User: What chemical problem does this site on shikimate kinase from Bacillota pose for a minibinder?

Target: MLYIFMGQSCTGKSTVANKLKELIDVEVFAGKDYLRLAKNENEAWRLFYDKLSNAALNKDSSKEIVIYLITEKKQFNKISSIEDSYKVKFTASLDTIKSRFAQRMHGKLPQPVEKMLEKQYEEWENIKGDMNVDTTENNDIEKIARLILDV

Starting binder, 90 residues: NYKKYFKIVFIIMEILYAMEEGGGGGGSEEFIFELKKMLRLLKEMLAEIRAEADDDDDEDDAEDRDMLADLLYQAIDWAEELIEKFRRRQ

In silico complex, binder last:
Amino acid sequence: MLYIFMGQSCTGKSTVANKLKELIDVEVFAGKDYLRLAKNENEAWRLFYDKLSNAALNKDSSKEIVIYLITEKKQFNKISSIEDSYKVKFTASLDTIKSRFAQRMHGKLPQPVEKMLEKQYEEWENIKGDMNVDTTENNDIEKIARLILDV
Amino acid sequence: NYKKYFKIVFIIMEILYAMEEGGGGGGSEEFIFELKKMLRLLKEMLAEIRAEADDDDDEDDAEDRDMLADLLYQAIDWAEELIEKFRRRQ
């Protein structure tokens, strides 16, 4: 089973994925974690893509469960050919995303970071998943994780 | 503890912003030299946080690492774009 958790930073992707690791036997990869699979980047990607494809073809949720966390839209484009994945899009309001990010720096966001978050928000705005999860006001992480498992 | 990395990345991103907004004058090779130094530092920080990804971190540490990696990828891409931009203005 292949899950794609997609959306910008601070929308709860990692938090829900970590909850799922407590509930089931699952492998979680984020961004370019796949580079650990081989020294050559092209070979690492090939091995990872094969892993994702095999997980997607295996619909038995008790075997080879993989979650891939995607923050960047360009990375989503690289896996778009894997049609058998279950895509979960994570969102929150832009103000909530900015607030969550600012907590790491005592409530202040540098202007370049604020512009980056605004650009990322816009890039994801028109992309839909098979399931869409908004975490602006919903903080029941276990309920969200169990809903994802019921698919 | 990712707080020190966030501070460094934020400073670098503010420098990149200032270079992009007002750094179009003479001295392009000096800007490229400084950009390459920042690029090396960004890549080193990214490698350091990736080496820590296998630790038993709580949910907050994992989220901080993901946020920091995202900032690092964006800053790296931005620094590389600025280097190319200044090379064309020589």
């Amino acid at each position: 089973m292949l899950y794609i958790f997609m959306g910008q930073s601070c929308t709860g992707k990692s938090t829900v994925a970590n909850k799922l690791k407590e509930l089931i036997d699952v492998e979680v990869f984020a961004g370019k974690d796949y580079l650990r699979l081989a020294k050559n980047e092209n070979e690492a990607w090939r091995l990872f893509y094969d892993k994702l494809s095999n997980a997607a073809l295996n619909k038995d949720s008790s075997k080879e469960i993989v979650i891939y966390l995607i923050t960047e839209k360009k990375q989503f484009n690289k896996i778009s050919s894997i049609e058998d994945s279950y895509k979960v899009k994570f969102t929150a309001s832009l103000d909530t995303i900015k607030s969550r990010f600012a907590q790491r720096m005592h409530g202040k966001l540098p202007q370049p970071v604020e512009k980056m978050l605004e650009k990322q928000y816009e890039e994801w705005e028109n992309i839909k998943g098979d399931m869409n999860v908004d975490t602006t006001e919903n903080n029941d992480i276990e309920k969200i994780a169990r809903l994802i498992l019921d698919v | 503890n990712y707080k020190k990395y966030f501070k460094i990345v934020f400073i670098i991103m503010e420098i990149l912003y200032a270079m992009e907004e007002g750094g179009g004058g003479g001295g392009s090779e000096e800007f490229i030299f400084e950009l390459k130094k920042m690029l090396r530092l960004l890549k080193e920080m990214l490698a350091e946080i990736r080496a820590e990804a296998d630790d038993d971190d709580d949910e907050d540490d994992a989220e901080d690492r993901d946020m920091l990696a995202d900032l690092l990828y964006q800053a790296i891409d931005w620094a590389e774009e600025l280097i190319e931009k200044f090379r064309r203005r020589q």

Model: It mixes greasy and charged surfaces. The target's F101, M105, P110, P112, V113 and M116 offer nonpolar contact, while its K13, K32, E72 and R104 carry charges that are costly to bury without partners. All structures and binding effects here are computed, not measured.

User: The first round is E59I, in binder helix 3, where the glutamate lies near the target's like-charged E22. Does it compromise recognition?

Model: No, predicted recognition is about the same, so the start remains the running best. I59 meets the target's S14, A17, N18 and V28, but the pose shifts. New polar contacts elsewhere may be offset by binder L71 leaving the target's F101.

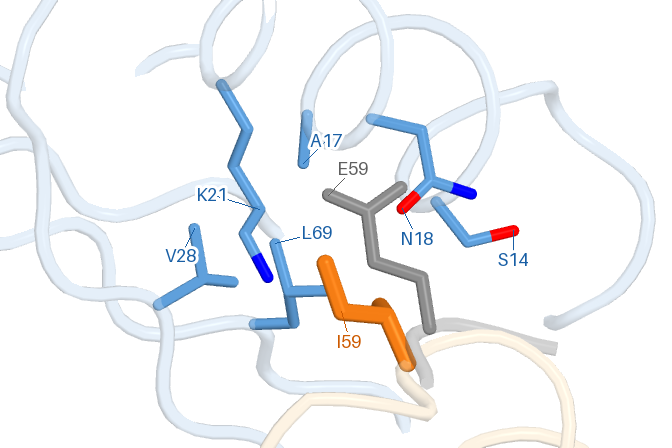
E59I by the target's S14, A17, N18 and V28, with the old binder overlaid on the new pose (old side chain gray, new orange, target blue). In every panel, a dashed line is a polar contact in that particular model; the text goes by what most predictions agree on, which may be fewer bonds.

User: In helix 1, F10 rests against the target's F101, M105, P110 and V113. Is F10I a gain, a loss or neutral?

Model: Neutral, as predicted, and it is not kept. I10 reaches only the target's M105 and P110. The contacts don't explain why this costs so little.

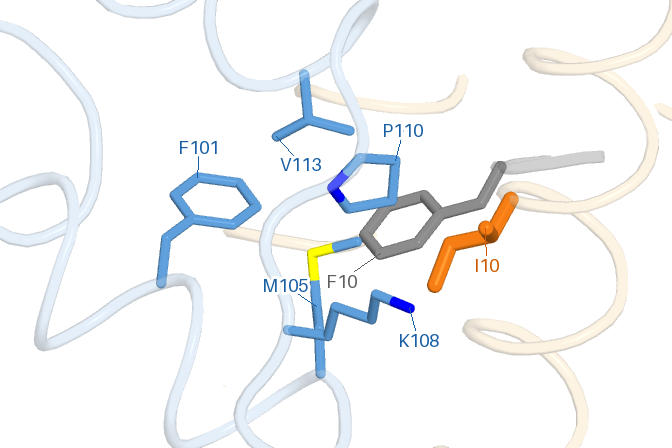
F10I among the target's F101, M105, P110 and V113.

User: Is F6Y+E63S worse than the running best? F6, in helix 1, touches the target's M105, and E63, in helix 3, forms a salt bridge with its R104.

Model: Yes, predicted binding is worse. Y6 still touches the target's M105, but S63 only grazes R104, and binder D64 loses its bridge to that arginine. A looser hold there may be responsible, though neither edit is isolated.

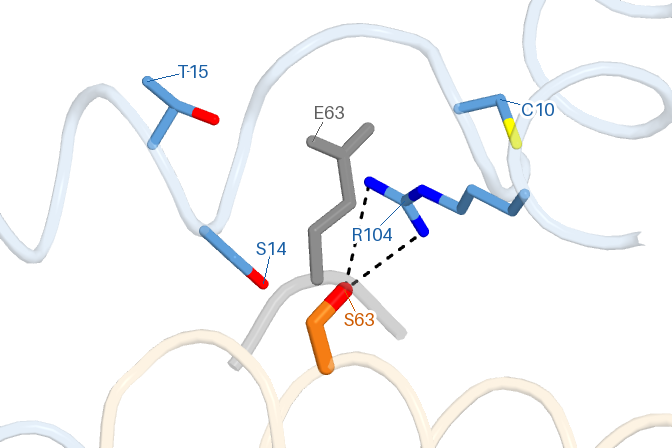
E63S near the target's C10 and R104.

User: Y17, in helix 1, lies against the target's Q111 and P112, and E63 still pairs with its R104. Does Y17W+E63I compromise recognition?

Model: No, predicted recognition improves, making this the running best. W17 adds the target's K115, and I63 lies along R104. A broader ring and nonpolar contact with the arginine's carbon chain could both help.

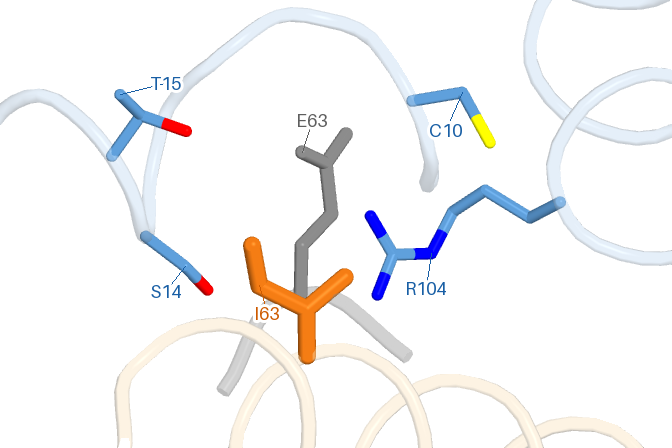
E63I near the target's C10 and R104.

User: How would you label M67R+D70L, in helix 3? M67 contacts the target's C10, F101 and R104, while D70 hydrogen-bonds to its S9 and Q120, near E72.

Model: A large predicted loss. The variant has no reliable pose, so its contacts are unknown. Plausibly, arginine is unwelcome beside the target's F101 and positive R104, and leucine cannot replace the hydrogen bonds.

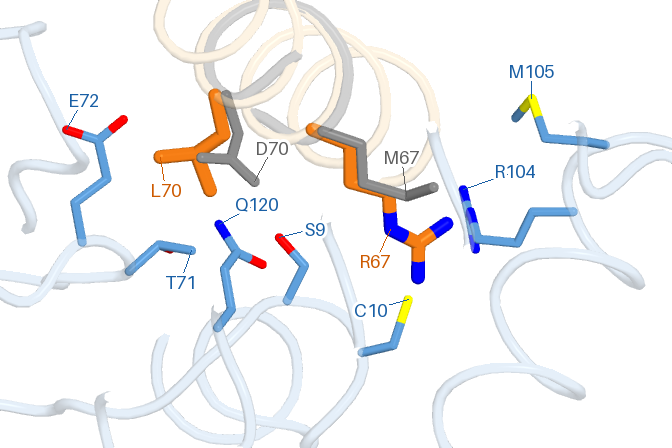
M67R+D70L overlaid on the earlier design's pose, near the target's S9, C10, R104 and Q120.

User: Also in helix 3, L71 touches the target's V113 and M116, and Q74 hydrogen-bonds to its E72 and touches M116. Is L71Y+Q74M worse than the running best?

Model: Yes, far worse in the predictions. Y71 adds the target's F101, and M74 meets E72, M116 and Q120 without the hydrogen bond. Binder D60 also loses a salt bridge to the target's R104. Crowding or an unsatisfied polar group may outweigh the added contact.

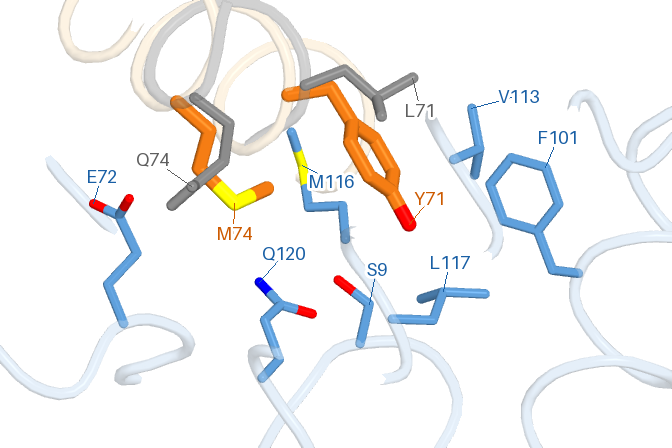
L71Y+Q74M among the target's E72, F101, V113, M116 and Q120.

User: Does F10L compromise recognition? The phenylalanine still spans the target's F101, M105, P110 and V113.

Model: Yes, predicted recognition suffers. L10 keeps only the target's M105 and P110, and binder D70 loses its bond to the target's Q120. Isoleucine gives up the same direct contacts without penalty in the earlier design, so the missing ring alone doesn't explain this.

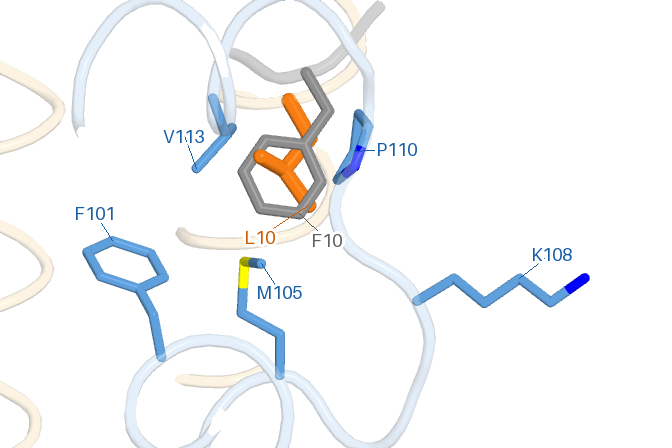
F10L among the target's F101, M105, P110 and V113.

User: R50, in helix 2, only brushes the target's L35, and E59 now touches its N18. Is R50Y+E59V a gain, a loss or neutral?

Model: A predicted gain, and the new running best. Y50 lies against the target's K32 and hydrogen-bonds to its backbone, while V59 stays on N18. Tyrosine suits a lysine's carbon chain and may supply an anchor, but the credit belongs to the pair.

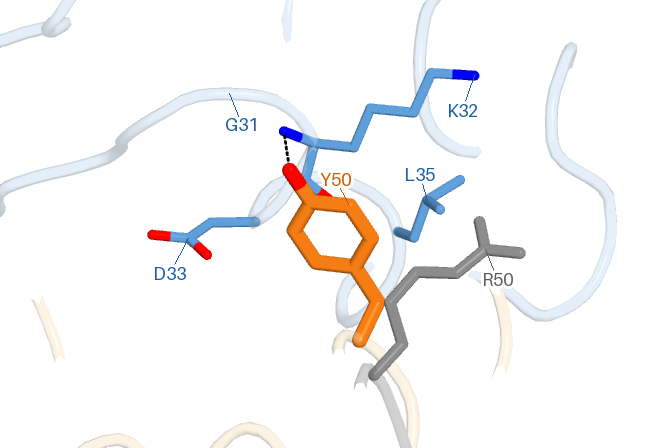
R50Y beside the target's K32, D33 and L35.

User: Is D55Y+D70L worse than the running best? D55, in a loop, bridges to the target's R36. D70 bonds to the target's S9 and Q120 and touches T71, near E72.

Model: Yes, it is predicted to bind worse. Y55 leans on the target's R36, and L70 on E72, M116 and Q120. Both trade polar bonds for simple contact, probably a poor exchange beside these polar groups.

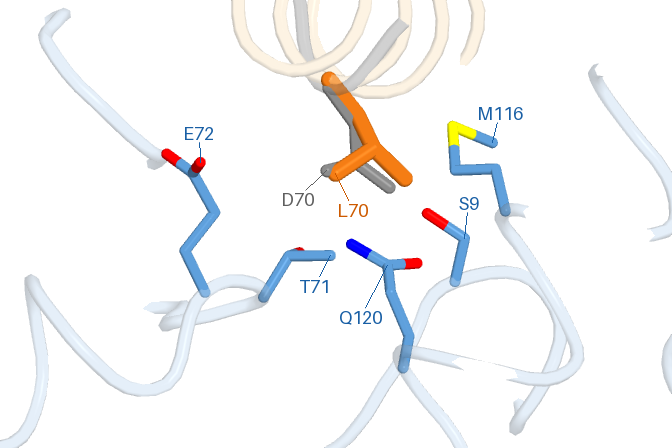
D70L among the target's S9, T71, E72, M116 and Q120.

User: M13, in helix 1, contacts the target's P112 and V113, and I63 contacts its R104. Does M13F+I63V compromise recognition?

Model: Yes, modelled recognition is compromised. F13 adds the target's M116, and V63 stays on R104. However, binder F10 loses the target's F101, and binder W17 loses its Q111. The rigid ring may displace its neighbours, though the shorter valine could also matter.

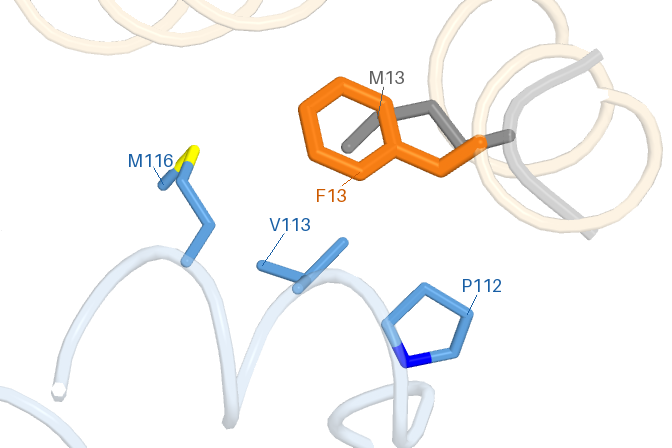
M13F by the target's P112, V113 and M116.

User: D64, in helix 3, forms a salt bridge with the target's R104. What label does D64Y get?

Model: Neutral for predicted binding, so it is not kept. Y64 covers the target's R104 and M105, while binder D60 loses its salt bridge and backbone hydrogen bond to that arginine. The ring's contact may roughly repay the lost polar bonds.

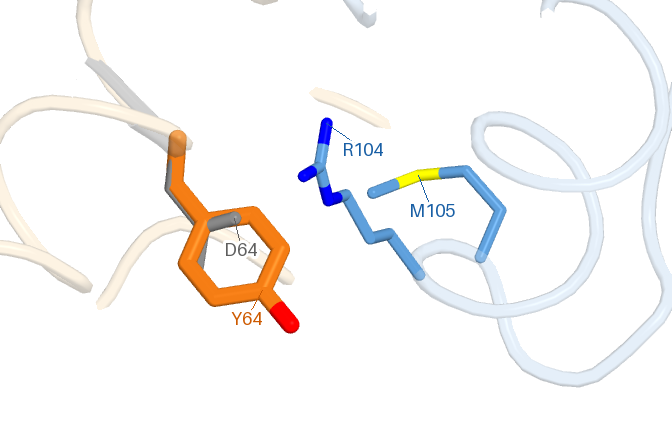
D64Y by the target's R104 and M105.

User: Is F6I worse than the running best? F6 touches just the target's M105.

Model: No, it is predicted to be better and becomes the running best. I6 retains the target's M105, binder K3 and K7 join it there, and binder E14 meets the target's P110. A compact nonpolar side chain may let helix 1 settle closer.

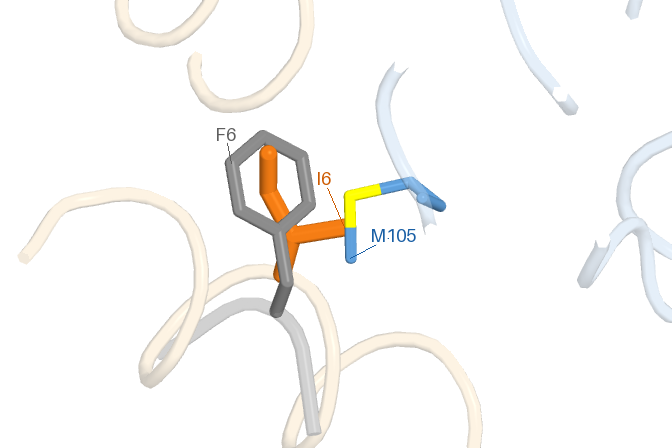
F6I beside the target's M105.

User: With I6 now against the target's M105, does I6R compromise recognition?

Model: Yes, severely, according to the predictions. R6 touches the target's M105 and hydrogen-bonds to its backbone, but binder K3 loses both M105 and a bond to the target's R104 backbone. A long, charged side chain probably disrupts the close fit.

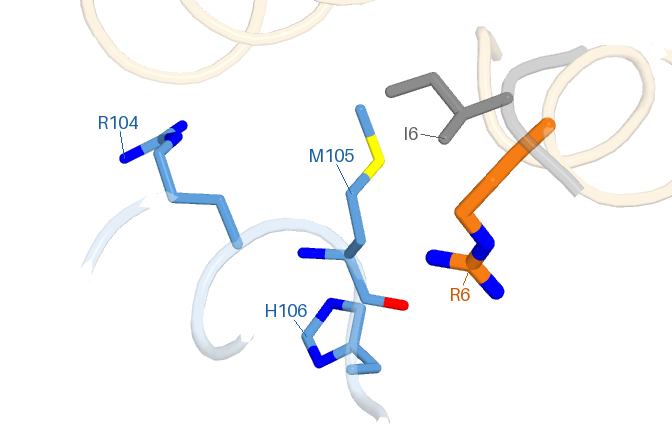
I6R near the target's R104, M105 and H106.

User: K7, in helix 1, also touches the target's M105. Is K7E a gain, a loss or neutral?

Model: Neutral in the predictions, and K7 stays. E7 forms a salt bridge with the target's K108 instead. Exposed salt bridges compete with water, so this one may only offset the lost contact.

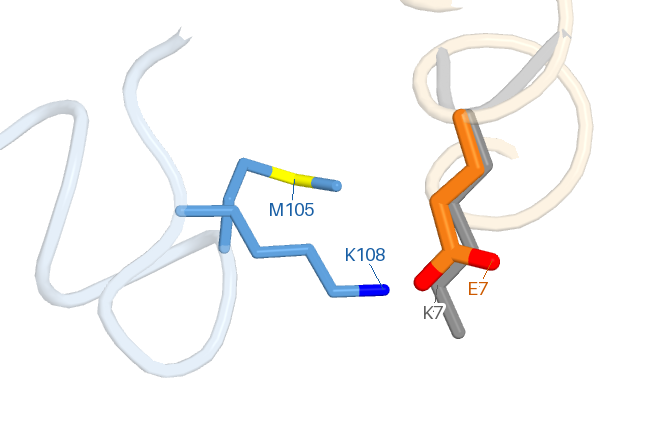
K7E near the target's M105 and K108.

User: In helix 3, D60 has a salt bridge and a backbone hydrogen bond to the target's R104, while A75 has no steady target contact. Is D60N+A75M worse than the running best?

Model: Yes, predicted binding is far worse. N60 keeps only the backbone bond, M75 finds no steady partner, and binder K3 loses the target's R104 and M105. The lost charge may matter, but that bridge also disappears with D64Y at little cost. Methionine might instead disturb the binder's own packing.

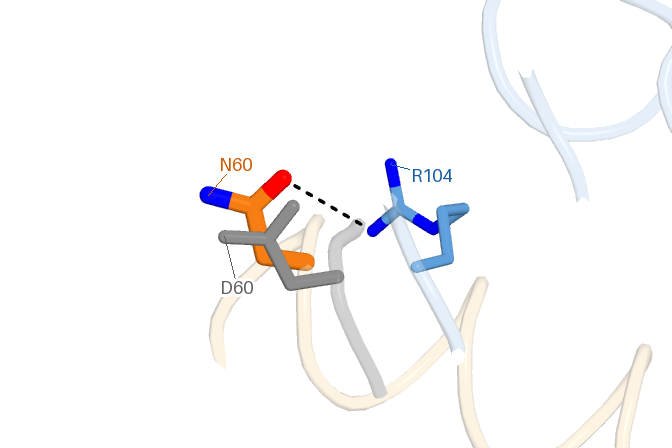
D60N beside the target's R104.

User: M67 contacts the target's C10, F101, R104 and M105, and L71 its F101 and V113. Does M67L+L71I compromise recognition?

Model: Yes, predicted recognition declines. L67 keeps only the target's F101, and I71 swaps V113 for M116. Binder D66 also loses its bonds to the target's S9 and K13. Branched leucine probably lacks methionine's flexible reach, though either edit could contribute.

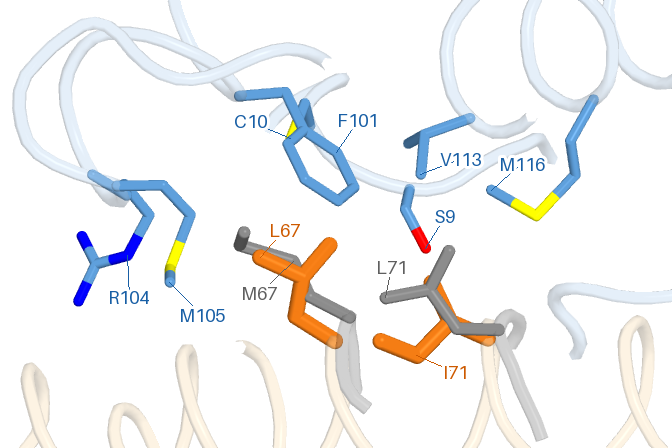
M67L+L71I among the target's C10, F101, R104, M105, V113 and M116.

User: Which design is best overall, and what does this target want?

Model: The best carries F6I+Y17W+R50Y+E59V+E63I. It is predicted to bind far better than the start, with a confidently modelled interface.

Final binder: NYKKYIKIVFIIMEILWAMEEGGGGGGSEEFIFELKKMLRLLKEMLAEIYAEADDDDDVDDAIDRDMLADLLYQAIDWAEELIEKFRRRQ

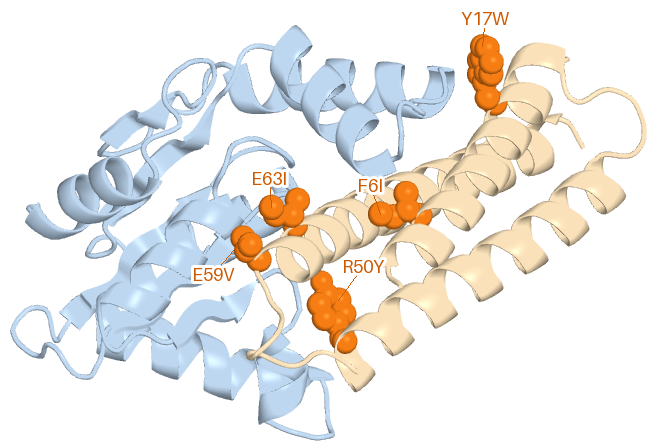
The final complex, target pale blue and binder pale orange, with side chains that differ from the start as orange spheres.

The predictions favor nonpolar cover of the target's patch from F101 to M116. In binder helix 1, that means compact I6, F10 (isoleucine is tolerated), flexible M13 and broad W17. In helix 3, it means M67 and L71, with I63 along the target's R104.

Around that patch, they favor binder Y50 on the target's K32 and small, nonpolar V59 by its N18. They also favor keeping polar partners: binder D60 for the target's R104, D66 for its K13, and D70 for its S9 and Q120. Binder positions 7 and 64 appear more forgiving.

The clearest things to avoid are arginine at binder position 6 and, less severely, leucine at 10. Paired edits also caution against arginine or leucine at 67, leucine at 70 and bulky rings at 13 or 71, though none is isolated. Extra contacts are a poor guide when they cost existing polar bonds or unseat neighbouring residues.